Student: How does a nanobody grip helices where hydrophobic side chains lie among lysines, arginines and acidic residues? That is the problem at this site on MntR, a bacterial transcriptional regulator.

The target is: MEKTVPLSENIEDYLETILALQTQNTVARSKDIAEKLDIKRGSVTGMLKKLAARKLINYEPYGYVTLTPEGEKIAKKIEYRHMVLKDFLFRILEVDEARADETACRMEHAMDSQSFKKFVAFIATLDACPYRKQGID

The starting nanobody is: QVQLQESGGGLVQAGGSLRLSCAASGSIFSLALMGWYRQAPGKQREFVAISSSRLIKSAGSVKGRFTISRDNAKNTVYLQMNSLEPEDTAVYYCNVVTEDDEYWGQGTQVTVSA

Tutor: It has to cover nonpolar surface without leaving buried charges unpaired. Every structure and outcome here is computed, so treat each as a plausible estimate rather than a measurement. Numbering is sequential along each chain, not by an antibody scheme.

Student: Is Ser52Asp, in the binder's CDR2, likely to strengthen binding?

Tutor: No, it is probably neutral, so it is not kept. Serine only grazes target Met83, and aspartate adds just faint contact with target Val84 and Asp87.

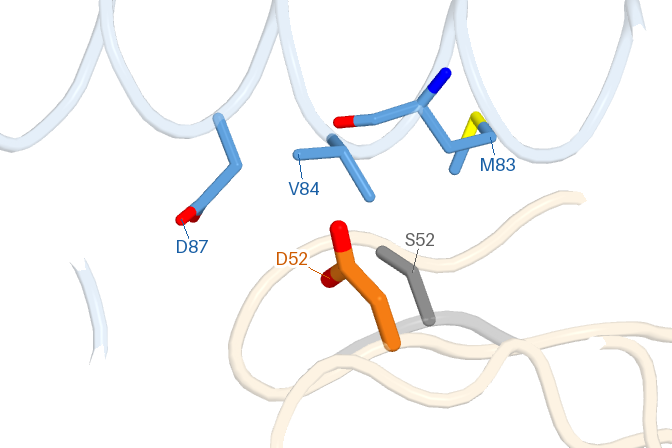
Ser52Asp, with the old side chain gray, the new one orange, and target Met83, Val84 and Asp87 blue. Each close-up shows one of several predicted models, with close polar atoms joined by dashes; a bond that most other predictions lack is treated as absent in the text.

Student: Would dropping Ser52Ala mean missing a better binder?

Tutor: Yes, it is predicted to bind better and becomes the working design. Alanine settles against target Met83, and binder Leu31 gains target Val84. A methyl group plausibly suits methionine better than serine's hydroxyl or aspartate's charge does.

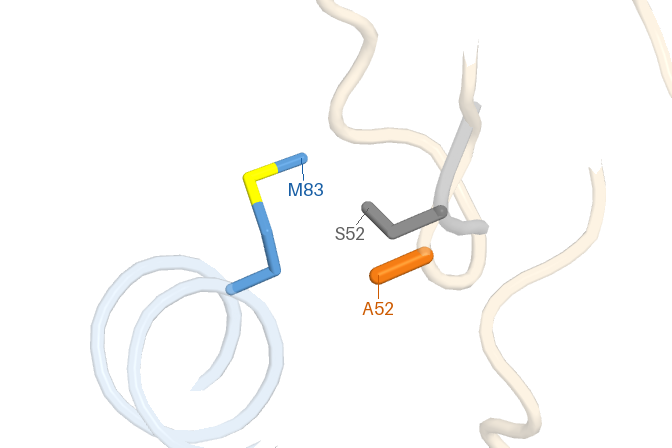
Ser52Ala beside target Met83.

Student: Characterise the outcome of Ser53Tyr, next along CDR2.

Tutor: Predicted binding is about unchanged, so serine stays. It only brushes target Asp87 and Arg91, whereas tyrosine rests against Arg91 and Asp127. The added contact brings no clear benefit here.

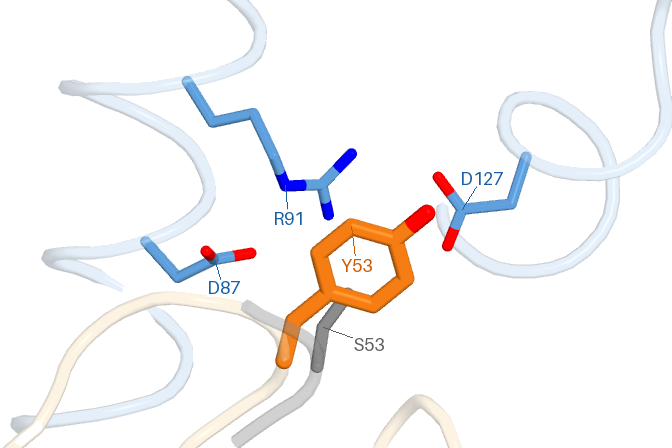
Ser53Tyr with target Asp87, Arg91 and Asp127.

Student: Is Thr98Trp, in CDR3, likely to help?

Tutor: No, it probably weakens binding greatly. Threonine skims target Tyr80, while tryptophan lies against Val120. Binder Glu99 loses its bonds to target Arg81 and Ser113 to its neighbour Asp100, suggesting that the bulky ring rearranges the loop.

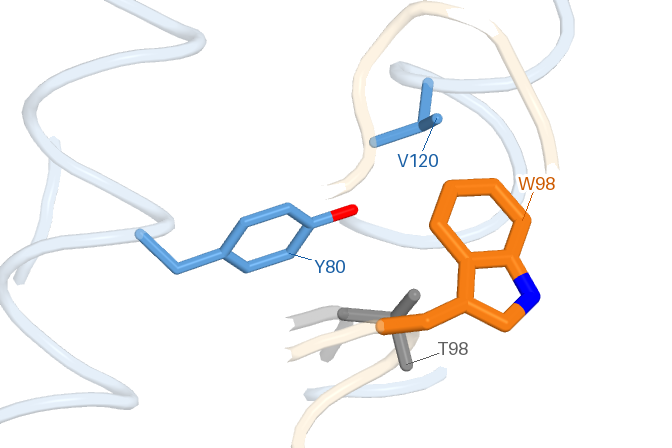
Thr98Trp with target Tyr80 and Val120.

Student: Would I miss anything by skipping Thr98Arg combined with Ser30Met and Leu33Ile in CDR1?

Tutor: No, predicted binding declines. Methionine reaches target Asp127, but isoleucine lacks leucine's contact with target Glu79, and arginine hardly meets target Tyr80. Binder Glu99 also loses its hydrogen bond to target Ser113. No single replacement can be blamed.

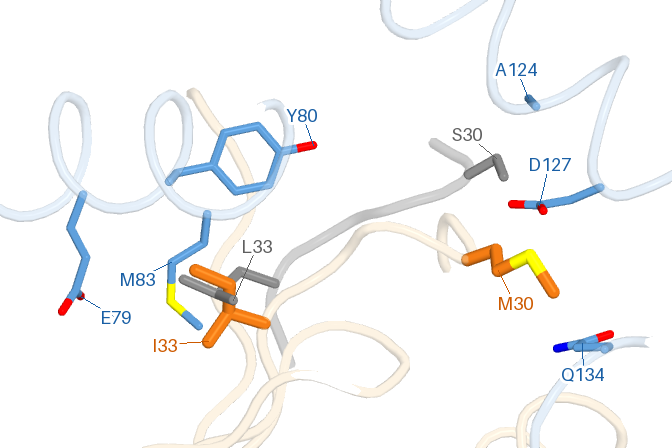
Leu33Ile and Ser30Met with target residues including Glu79, Tyr80, Met83 and Asp127.

Student: How would you characterise Ile50Phe and Arg54Asn in CDR2, together with Thr98Ile?

Tutor: Severely impaired binding is predicted. Originally, binder Ile50 lies against target Glu79, and binder Arg54 against target Arg91 despite their like charges. The variant cannot be placed reliably on MntR, so there are no new contacts to explain the result.

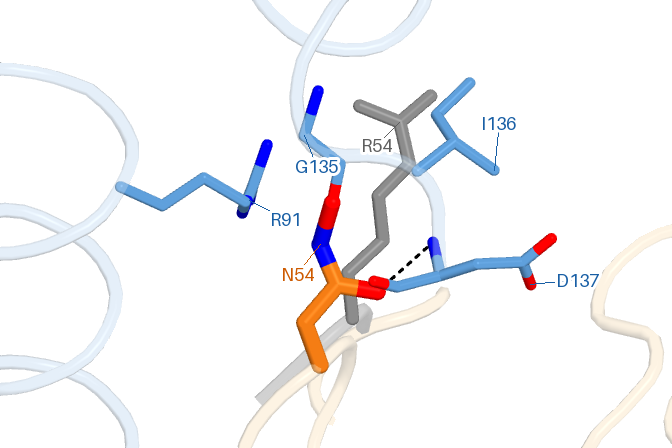
Arg54Asn with target Arg91, Gly135, Ile136 and Asp137.

Student: Is Leu33Tyr likely to strengthen binding?

Tutor: Yes, likely, and it joins Ala52 in the working design. Leucine touches target Glu79, Tyr80 and Met83; tyrosine exchanges Met83 for Lys76 and hydrogen-bonds to Glu79. A ring with a polar tip seems to suit this mixed surface. Binder Ser53 also gains a hydrogen bond to target Asp87.

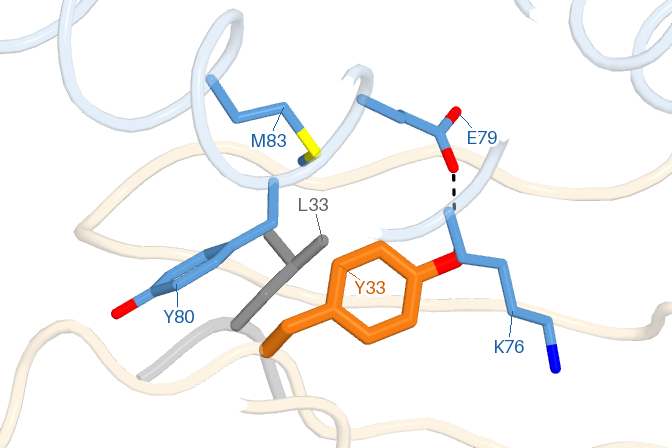
Leu33Tyr with target Lys76, Glu79, Tyr80 and Met83.

Student: Suppose I drop the variant with Tyr33Leu, Arg54Tyr and Thr98Ser. Do I lose a better binder?

Tutor: No, it is expected to bind worse. Binder Tyr54 makes a backbone hydrogen bond to target Asp87, and binder Ser98 meets target Tyr80. However, the hydrogen bonds from binder Tyr33 and Ser53 disappear, which may outweigh those gains.

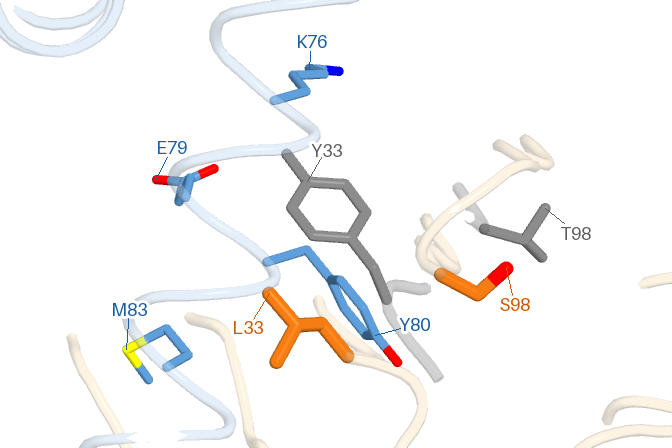
Tyr33Leu and Thr98Ser with target Lys76, Glu79, Tyr80 and Met83.

Student: Characterise Phe29Ser, Ser53Tyr and Val97Arg together, one in each CDR.

Tutor: Modelled binding is greatly impaired. Binder Arg97 forms a salt bridge with target Glu79, while binder Tyr33 loses its hydrogen bond there. Binder position 53 trades target Val84 and Asp87 for Asp127. Neither residue at binder position 29 holds a steady contact, so its role is unclear.

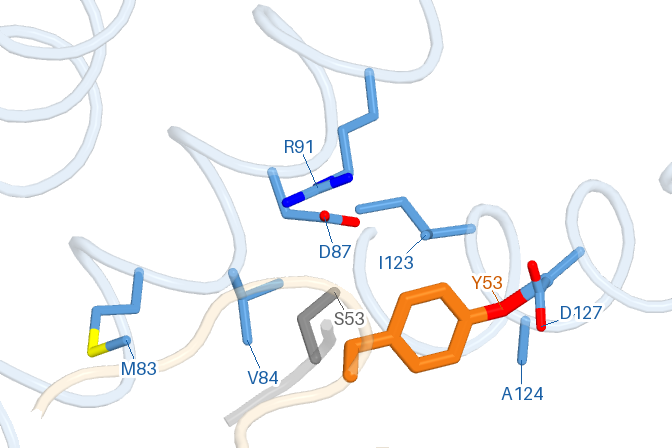
Ser53Tyr with target residues including Val84, Asp87, Arg91 and Asp127.

Student: Is Val97Arg alone likely to improve binding?

Tutor: No, it probably weakens it. Valine simply rests on target Lys76. Arginine hydrogen-bonds to that lysine's backbone and pairs with target Glu79, but brings two positive charges close. Binder Tyr33 also loses target Lys76 and shifts its hydrogen bond to Glu79's backbone. The arginine and tyrosine may be competing for one spot.

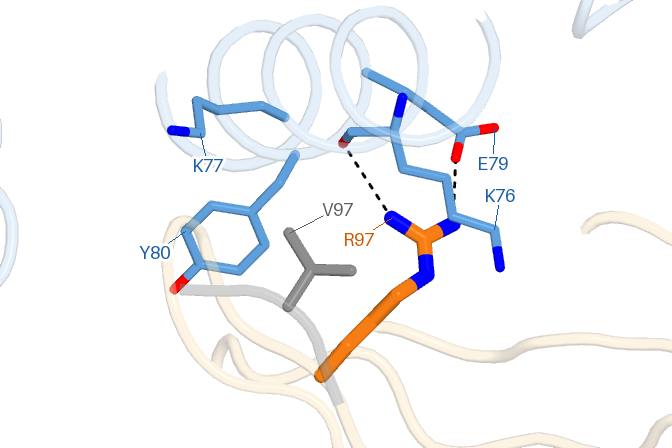
Val97Arg with target Lys76, Lys77, Glu79 and Tyr80.

Student: Would leaving out the combination of Tyr33Leu, Ser53Tyr and Val97Arg cost me a better binder?

Tutor: Yes, predicted binding improves, and this becomes the working design. Leucine covers target Tyr80 and Met83, leaving Lys76 and Glu79 to the arginine. The new tyrosine meets target Arg91 and Asp127, and the backbones of binder Leu31 and Arg54 gain hydrogen bonds to target Tyr80 and Asp87, respectively. Since Ser53Tyr alone is neutral alongside Leu33, I infer that arginine helps in this setting, with no tyrosine at 33 to compete.

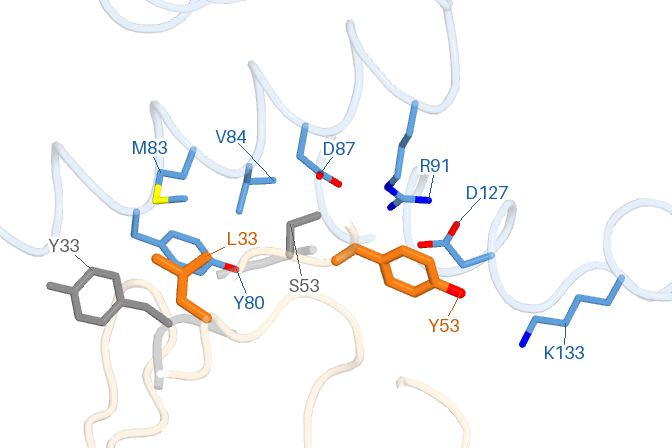
Ser53Tyr and Tyr33Leu with target residues including Tyr80, Met83, Arg91 and Asp127.

Student: What is the binding outcome of Thr98Asp?

Tutor: Essentially unchanged in the prediction, so threonine stays. Both side chains sit against target Tyr80. Binder Arg97 loses its hydrogen bond to target Lys76, and binder Asp100 its salt bridge to target Lys77, at no evident cost.

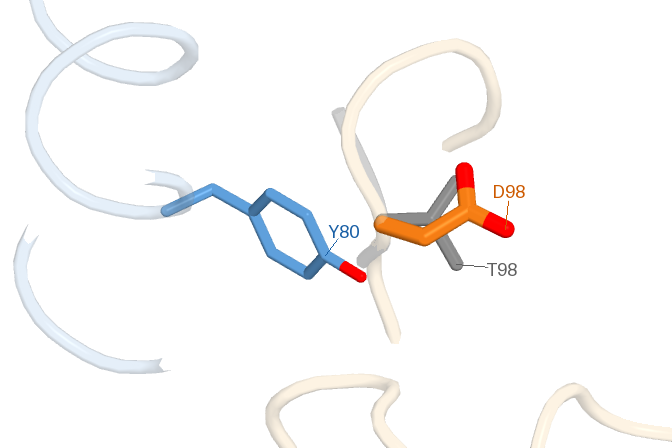
Thr98Asp beside target Tyr80.

Student: Are Tyr53Ser, Ile56Pro and Arg97Val together likely to strengthen binding?

Tutor: No, they probably weaken it. The nanobody shifts on the site: serine bonds to target Glu79, away from tyrosine's partners Arg91 and Asp127, and proline meets target Gln24. Valine cannot keep arginine's salt bridge. Lost anchors or a CDR2 reshaped by proline could be responsible.

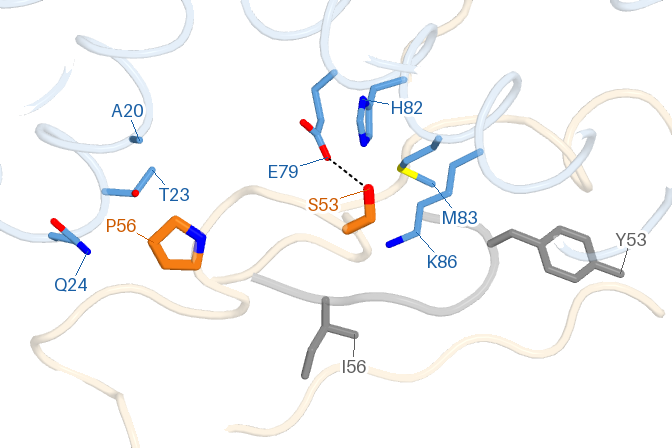
Tyr53Ser and Ile56Pro, with the old binder laid onto the new pose, near target residues including Gln24, Glu79 and Met83.

Student: If I drop Leu31Tyr, in CDR1, am I missing an improvement?

Tutor: No, computed binding declines. Tyrosine keeps leucine's contacts with target Val120 and Ile123 and adds hydrogen bonds to Asp87, Arg91 and Asp127. Yet binder Arg54 and Leu55 lose their backbone hydrogen bonds to target Asp87, so the new bonds may displace more useful ones.

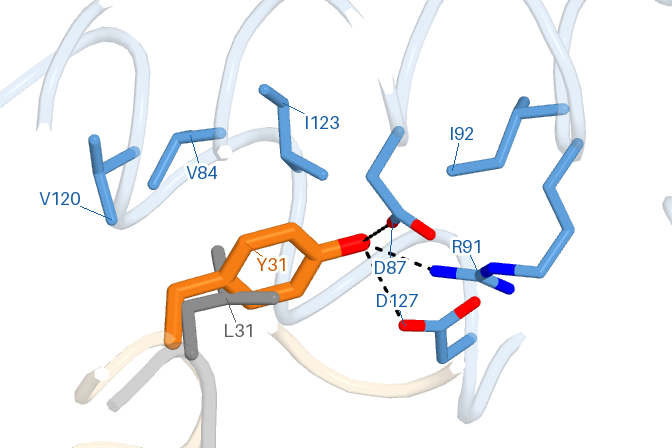
Leu31Tyr with target residues including Asp87, Arg91, Val120, Ile123 and Asp127.

Student: Characterise Ser58Gly, in CDR2.

Tutor: Predicted binding stays about the same, and serine is retained. Either residue only grazes target Thr23, so this side chain probably contributes little.

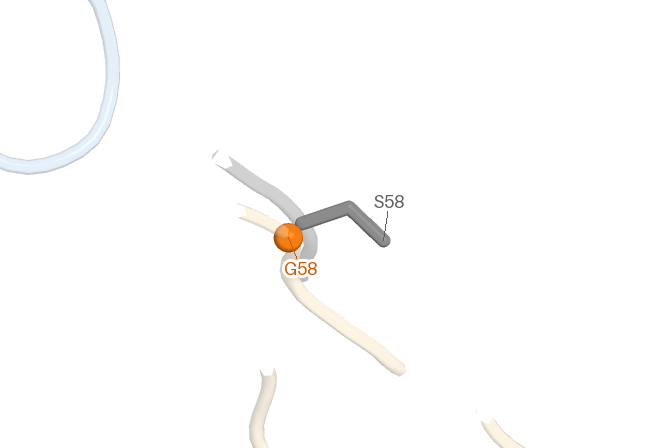
Ser58Gly, with no target residue near enough to be drawn.

Student: Is combining Ser30Asn, Arg97Val and Thr98Ala likely to help?

Tutor: No, it probably weakens binding a great deal. Asparagine hardly reaches target Asp127, and alanine still touches Tyr80, but valine gives up arginine's bonds to target Lys76 and Glu79. The backbone hydrogen bonds of binder Leu31 and Arg54 go too. Losing arginine is a plausible cause, though it is not isolated here.

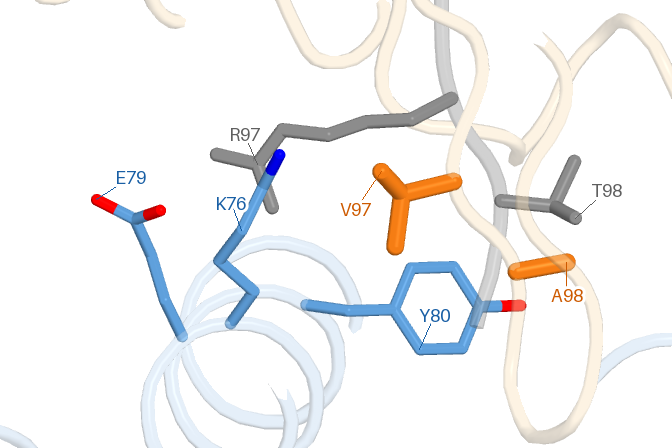
Arg97Val and Thr98Ala with target Lys76, Glu79 and Tyr80.

Student: Which design comes out best overall?

Tutor: The one carrying Ser52Ala, Ser53Tyr and Val97Arg, with Leu33 restored. Its interface is confidently modelled, and it is predicted to bind far better than the start.

Its sequence is: QVQLQESGGGLVQAGGSLRLSCAASGSIFSLALMGWYRQAPGKQREFVAISAYRLIKSAGSVKGRFTISRDNAKNTVYLQMNSLEPEDTAVYYCNVRTEDDEYWGQGTQVTVSA

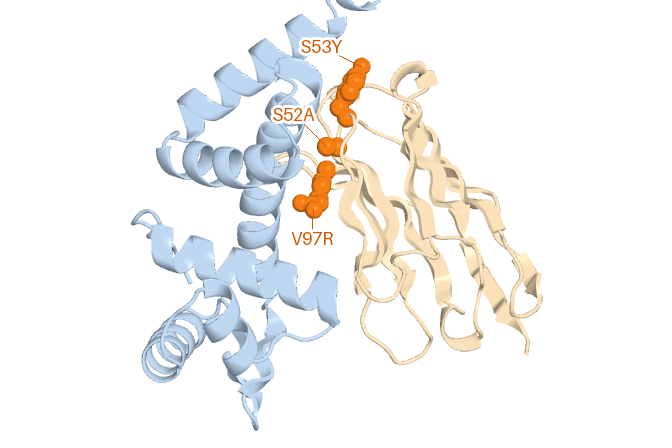
The final complex, with MntR pale blue, the nanobody pale orange, and the side chains from Ser52Ala, Ser53Tyr and Val97Arg as orange spheres.

Student: So what does this target want from a binder?

Tutor: The predictions favor a hydrophobic centre of moderately sized side chains: binder Leu31 on target Val120 and Ile123, and binder Leu33 on target Tyr80 and Met83. In CDR2, they favor a small, nonpolar Ala52 and backbone at 54 and 55 free to bond with target Asp87, while binder Tyr53 fits against target Arg91 and Asp127 as part of the combination.

Around that centre, they favor paired charges. Binder Glu99, Asp100 and Glu102 face target Lys76, Lys77, Arg81 and Lys117. Target Glu79, already paired with binder Lys57, seems to welcome either Tyr33 or Arg97 from the binder, but not both. The predictions also argue against large rings at binder positions 31 and 98, where new contacts appear to come at the expense of neighbouring bonds.